The target is an RNA polymerase sigma factor 70 region 4 type 2 domain-containing protein from an unclassified Cellulosilyticum.

Target sequence, possibly a single domain of that protein: MSNIEQTLKNYPILQAEINRLKLELMRMDSEYMGITAIGADIKPSTSTNKVCSSVESECIHREEHKQYIQIMIQQKSLDLDIIDNALSVLTEEELQLITLRYFKKRKRDDVAELLEVSPRCVWSRTKDILNKLEPLIIM

Starting nanobody (VHH), numbered sequentially along the chain: EVQLVESGGGLVQPGGSLRLSCAASGGFSDEDVAGWFRQAPGKEREFVAAILIKNGETAYADSVKGRFTISADNSKNTAYLQMNSLKPEDTAVYYCAKLDSNLRPDWGQGTLVTVSS

This is the structural model for those sequences.
């Protein structure tokens, strides 16, 4: 399976990964900021570096973990945006074919039946679409 | 600048129901996550529920699963928390939160829910 085909097949998985990470980030704000808002809101800039307590260390670790998840979301979102931009150059018919073949993972013969064309026509049109998308996604 | 305003809190008997509302001044975009948190007196703030605006996928804390339902109505720029079968341990200040495309949380001021006979 070509690199472009694998990328398209993974598109729904990439969306699900981003969604899961966003929910995790939301949950982490509560879990890692478990210090109450009353008197437990610690700002590193208000203390001297000499006060390196276990509370300060825990806040630093929570912030690093949160930043890691944020970076992962940002990187995966960029990958998704690149694919979305490439898909925007497709006609409605072309996008329908890619959706059926790669996002819904339907077999070529099933797609041919749904679209009322030959399986060879599905193959030929798919090849033309992949050639169009590849330079926009796989640089 | 997003402002989140919670409403619907109050006093309710055990077994009762309440619906909390969270109005977002800029509304909710497809990239947003809306959520509810709560803080009981003397306890840490804890996660209650979240919803992905784009597809409606939800997550719940184990302690509220099956009793609470989070939803959103983008036409009204509002997220909701339907709380059923309320227990005294659900007594807390409930905070609405929003995670936007910049991955920065915004918090509301909170609404008090008291479950007592």
């Amino acid at each position: 399976m070509s690199n472009i085909e694998q990328t398209l097949k993974n598109y729904p998985i990439l969306q699900a990964e981003i969604n899961r990470l966003k929910l995790e980030l939301m949950r982490m704000d509560s879990e890692y900021m478990g210090i109450t808002a009353i008197g437990a809101d610690i700002k590193p800039s208000t203390s001297t570096n000499k006060v390196c307590s276990s509370v300060e260390s825990e806040c630093i670790h929570r912030e690093e973990h949160k930043q890691y998840i944020q970076i992962m979301i940002q990187q995966k979102s960029l990958d998704l945006d690149i694919i979305d931009n490439a898909l925007s150059v497709l006609t409605e018919e072309e996008l329908q074919l890619i959706t059926l073949r790669y996002f819904k993972k339907r077999k070529r013969d099933d797609v041919a039946e749904l679209l009322e064309v030959s399986p060879r026509c599905v193959w030929s049109r798919t090849k033309d679409i992949l050639n169009k998308l590849e330079p926009l996604i796989i640089m | 600048e997003v402002q989140l305003v919670e409403s619907g809190g109050g006093l309710v008997q055990p077994g009762g129901s309440l619906r909390l509302s969270c109005a977002a001044s800029g509304g909710f975009s497809d990239e947003d996550v809306a959520g509810w948190f709560r803080q009981a007196p003397g306890k840490e703030r804890e996660f209650v529920a979240a919803i992905l605006i784009k597809n409606g996928e939800t997550a719940y804390a184990d302690s509220v699963k099956g009793r609470f339902t989070i939803s959103a109505d983008n036409s009204k720029n509002t997220a909701y928390l339907q709380m059923n079968s309320l227990k005294p341990e659900d007594t807390a200040v409930y905070y609405c939160a929003k995670l936007d495309s910049n991955l920065r949380p915004d918090w509301g001021q909170g609404t008090l829910v008291t479950v007592s006979s």

All structures and binding outcomes here are computational predictions, not measurements.

## Mutant 1: L52T/L99F

In the starting template, L52 in CDR2 packs against target N19, and L99 in CDR3 against target L25 and M26. The calculation disfavors the mutant. It yields no reliable binding geometry, so the loss cannot be traced to either the smaller threonine or the bulkier phenylalanine.

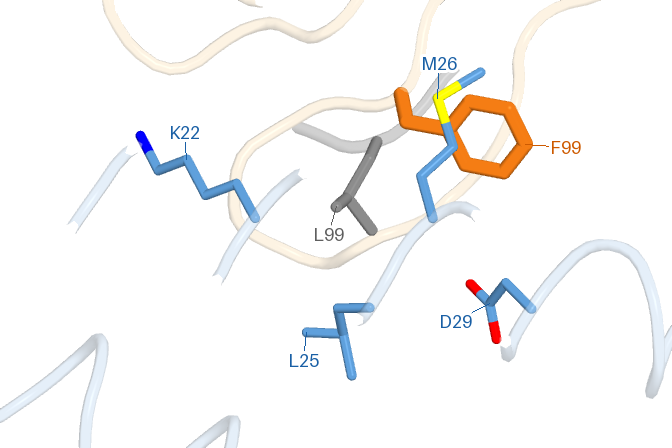
L99F near target K22, L25, M26 and D29, with the old side chain gray, the new one orange and target residues blue. These views use one predicted model apiece and draw its polar contacts as dashes; only those that persist from model to model count as bonds in the text.

## Mutant 2: G35D/N55P/L99F

G35 in CDR1 grazes target M26, N55 in CDR2 grazes target N19, and L99 lies against target L25 and M26. Predicted affinity is lower, and the complex is again uncertain. An aspartate may be ill-suited beside the nonpolar methionine, although the other substitutions could also be responsible.

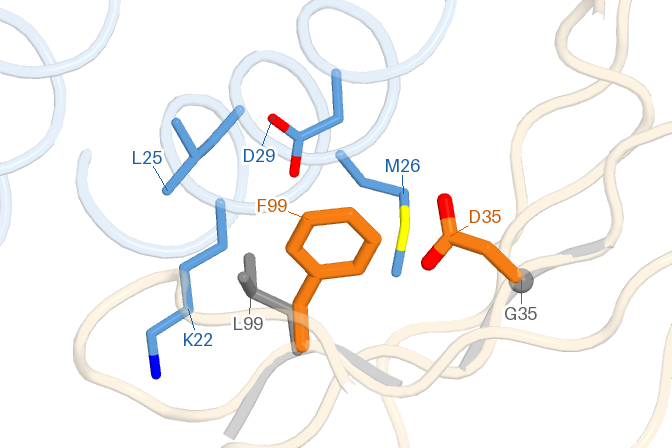
L99F and G35D, overlaid on the template's pose, with target K22, L25, M26 and D29.

## Mutant 3: E31R/L99Y/L103A

The backbone of E31 in CDR1 hydrogen-bonds to target K22. In CDR3, L99 contacts target L25 and M26, while L103 contacts target L25, Q70 and I73. The modelled interaction is essentially unchanged, and the template is retained.

R31 keeps the backbone bond, packs against target L80 and forms salt bridges with target D81 and D84. Y99 contacts target M26 and hydrogen-bonds to D29, and framework F47 also reaches that methionine. A103 holds only target I73. The new polar contacts may offset the lost packing on target L25 and Q70.

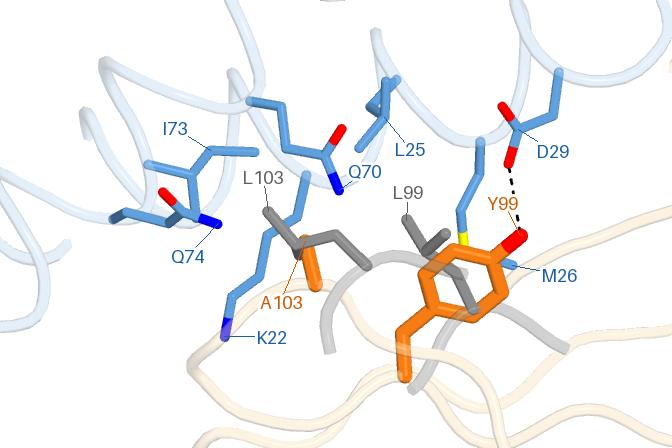
L103A and L99Y with target K22, L25, M26, D29, Q70, I73 and Q74.

## Mutant 4: L52E/A97L

L52 rests on target N19, and A97 in CDR3 makes marginal contact with target M26. The modelled interaction gets weaker. No dependable pose emerges, which leaves open whether the added charge or the added bulk is at fault.

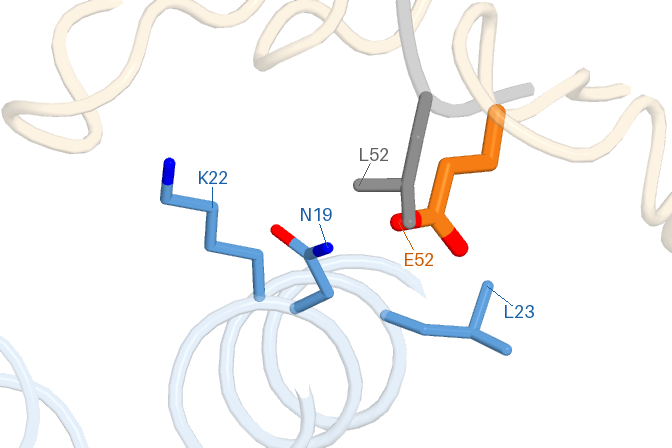
L52E beside target N19, K22 and L23.

## Mutant 5: A34K/L52S/L103I

A34 in CDR1 lies at the edge of target M26, L52 contacts target N19, and L103 spans target L25, Q70 and I73. This combination is disfavored by the calculation. The nanobody cannot be placed with confidence, so no contacts explain the result, and the conservative change to isoleucine cannot be judged separately.

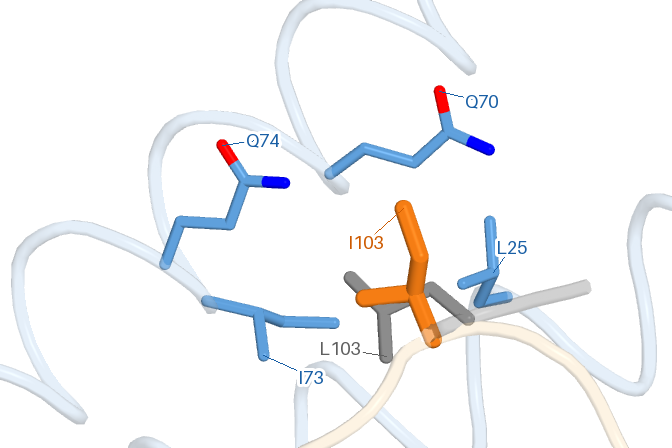
L103I among target L25, Q70, I73 and Q74.

## Mutant 6: K54E/A59L

Both positions are in CDR2, where K54 brushes target Q15 and A59 has no persistent target contact. Predicted affinity is much higher, and the mutant becomes the template.

L59 now packs against target L23 and R27, whereas E54 has no stable partner. Elsewhere, framework R45 gains contact with target M33, and A97 with target M26. Leucine probably covers nonpolar surface that alanine cannot reach, including the aliphatic stem of the arginine. The charge reversal may also help near a helix carrying target R20, K22 and R27, but neither substitution is tested alone.

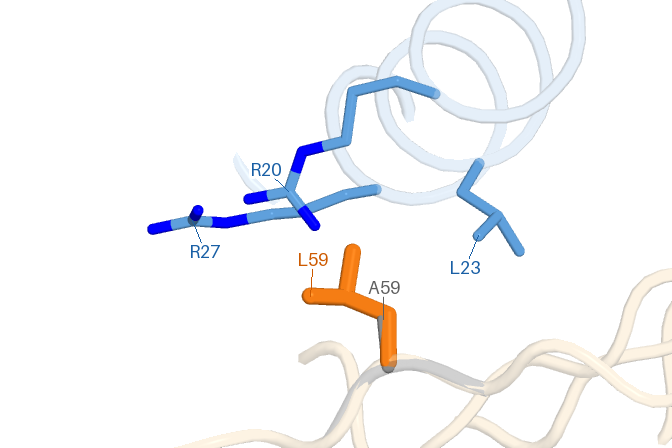
A59L with target R20, L23 and R27, the old binder superposed on the new pose.

## Mutant 7: I51H/L52Y/E57P

Within CDR2, I51 lightly touches target L23, E57 packs against the same leucine, and L52 sits on target N19. The calculation strongly disfavors the mutant and finds no trustworthy pose. Two aromatic rings and a proline in a short stretch may distort the loop, though no contacts are available to confirm this.

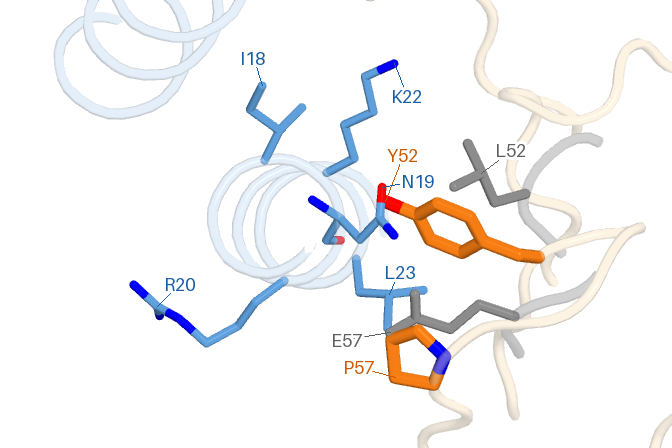
L52Y and E57P with target I18, N19, R20, K22 and L23.

## Mutant 8: L52T/S101E/P105T

L52 contacts target N19. In CDR3, S101 has no lasting partner and P105 packs against target D29. The modelled interaction gets stronger, and these substitutions are carried forward.

T52 contacts both target N19 and L23, T105 hydrogen-bonds to target D29, and E101 remains unengaged. N55 gains a hydrogen bond to target N19 and L99 gains packing on target K22, while A97 loses its packing on target M26. Threonine offers the aspartate a hydrogen-bond donor that proline lacks, which may contribute. L52T also appears in the disfavored mutant 1, so its value may depend on the accompanying residues.

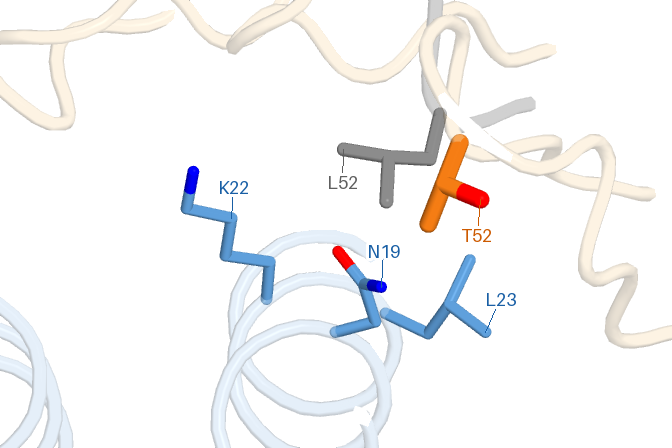
L52T next to target N19, K22 and L23.

## Mutant 9: V33Y/I51T/L99F

V33 in CDR1 packs against target K22 and M26, I51 skims target L23, and L99 now lies on target K22 and L25. Predicted affinity is much lower.

The nanobody shifts on the target. Y33 keeps the valine's contacts and hydrogen-bonds to target N19, T51 stays peripheral, and F99 moves to target M26 and M33. Some contacts form elsewhere, but E31 loses its backbone bond to target K22, and framework F37 and E44 lose their packing on target M26 and G34, respectively. The two larger rings plausibly push the binder into a poorer fit.

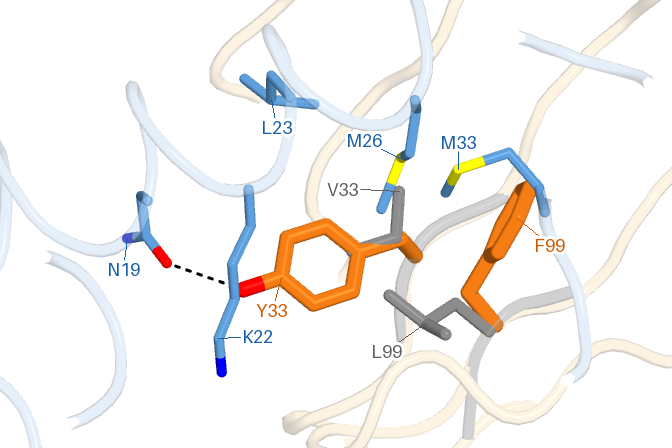
V33Y and L99F with target N19, K22, L23, M26 and M33, the old binder superposed on the new pose.

## Mutant 10: A34K/L99Y

A34 borders target M26, and L99 contacts target K22 and L25. The pair is disfavored by the calculation.

K34 remains marginal. Y99 keeps the leucine's contacts, adds target M26 and hydrogen-bonds to the backbone of target K22 and M26. F47 gains packing on that methionine as A50 in CDR2 loses it. These contacts do not account for the decline, and because Y99 is tolerated in mutant 3, the tyrosine cannot simply be blamed.

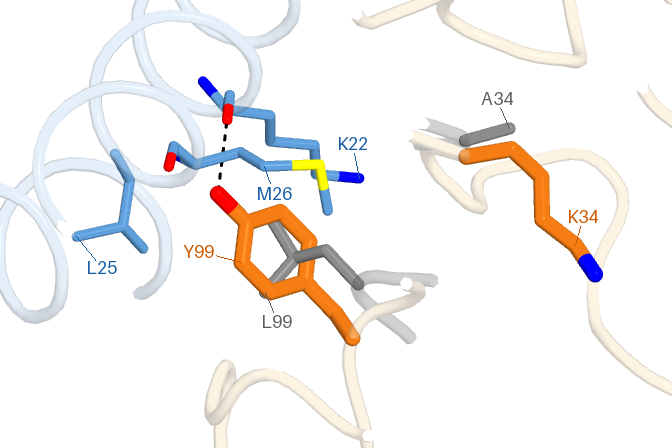
L99Y and A34K with target K22, L25 and M26.

## Mutant 11: G35P/L103R

G35 is in slight contact with target M26, and L103 packs against target L25, Q70 and I73. The modelled interaction gets far weaker, with no credible complex. Proline may strain the backbone at a former glycine, and arginine brings charge to a largely nonpolar patch. Either could explain the loss.

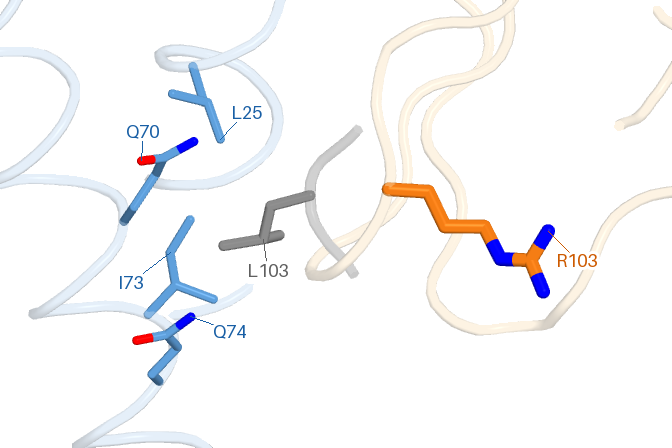
L103R, overlaid on the template's pose, with target L25, Q70, I73 and Q74.

## Mutant 12: G35Y/L103D

The same two residues are replaced: G35 beside target M26, and L103 on target L25, Q70 and I73. Here too, predicted affinity is much lower and the pose is unresolved. Position 35 may lack room for a side chain, or position 103 may reject charge of either sign. Since both change together, these explanations cannot be separated.

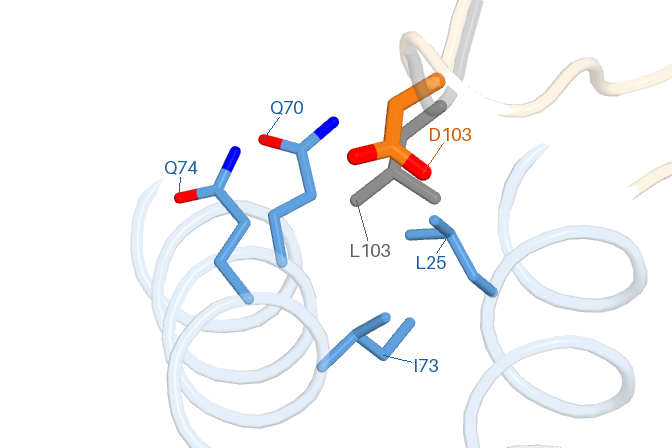
L103D, overlaid on the template's pose, with target L25, Q70, I73 and Q74.

## Mutant 13: E31T/G56P

E31 bonds to target K22 through its backbone, and G56 in CDR2 has no consistent target contact. The calculation favors this mutant, which becomes the template.

T31 preserves the backbone bond, and P56 does not engage the target. The backbones of E54 and N55 now hydrogen-bond to target N19, replacing the earlier N55 bond, while E57 loses its packing on target L23. Proline may stiffen CDR2 in a shape that presents its backbone to the asparagine, although a contribution from T31 cannot be excluded.

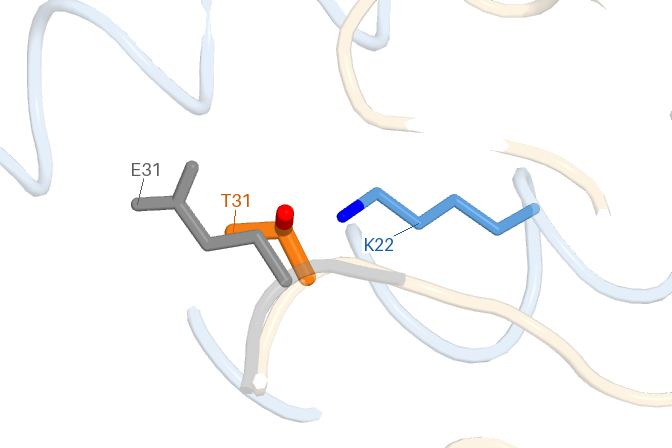
E31T beside target K22.

## Mutant 14: I51H/L59G/A97F

I51 and A97 only graze target L23 and M26, respectively, whereas L59 packs against target L23 and R27. Predicted affinity is far lower.

G59 retains just a trace of the leucine's contacts, and H51 stays marginal. F97, F47 and L99 all gain packing on target M26, but V33 and A50 lose it. L99 also leaves target L25, and N55 hydrogen-bonds to target Q15. Removing the leucine is a likely cost, consistent with mutant 6, and F97 may additionally crowd its neighbors off the methionine.

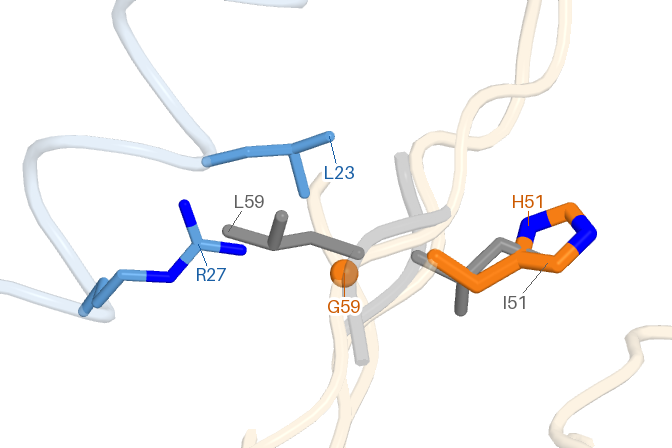
L59G and I51H with target L23 and R27.

## Mutant 15: I51A/T105K

I51 lies at the fringe of target L23, and T105 hydrogen-bonds to target D29. The modelled interaction stays about the same, so the template is kept.

A51 is still peripheral. K105 gives up the bond to target D29, instead bonding to the backbone of target M26 and M28 and packing on that M26. E57 gains contact with target N19 and A97 with target M26, while E54 loses its backbone bond to target N19. Gains and losses appear to balance.

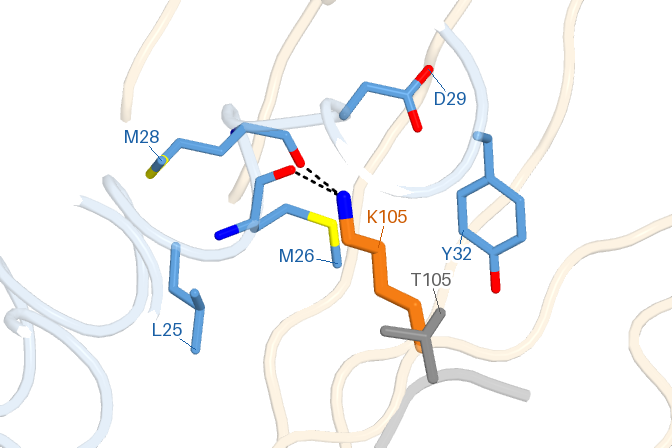
T105K with target L25, M26, M28, D29 and Y32.

## Final design and target preferences

The best design is mutant 13, which carries E31T/L52T/K54E/G56P/A59L/S101E/P105T. Its interface is confidently modelled, and its predicted affinity is much higher than that of the starting nanobody.

Final sequence: EVQLVESGGGLVQPGGSLRLSCAASGGFSDTDVAGWFRQAPGKEREFVAAITIENPETLYADSVKGRFTISADNSKNTAYLQMNSLKPEDTAVYYCAKLDENLRTDWGQGTLVTVSS

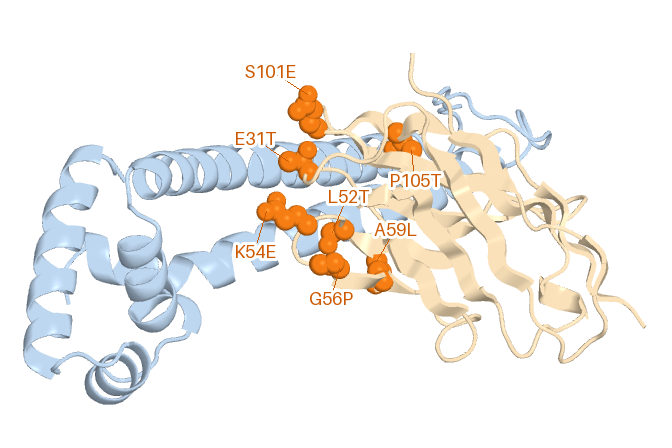
The final complex, with the target pale blue, the binder pale orange and side chains that differ from the start as orange spheres.

The predictions favor nonpolar coverage of the target helix running from N19 to M33. Binder V33, F37 and A50 surround target M26, while framework F47 and R45 meet target R27 and M33, respectively. Leucine is the preferred residue among those tried at binder position 59, against target L23 and R27. It also suits position 99, against target K22 and L25, and position 103, against target L25, Q70 and I73.

Polar contacts flank this core. The backbone at binder position 31 bonds to target K22 with several different side chains. The backbone at positions 54 and 55 bonds to target N19, with a compact T52 alongside and P56 possibly steadying the loop. Position 105 accommodates a hydrogen-bond donor, either threonine or lysine.

The calculation disfavors every mutant that replaces binder G35, enlarges V33, A34 or A97, or introduces phenylalanine at 99, a charge at 103 or glycine at 59. Because substitutions are always tested in combination, these are patterns rather than isolated effects. Overall, the predictions favor filling uncovered nonpolar surface with aliphatic side chains and avoiding extra bulk around target M26.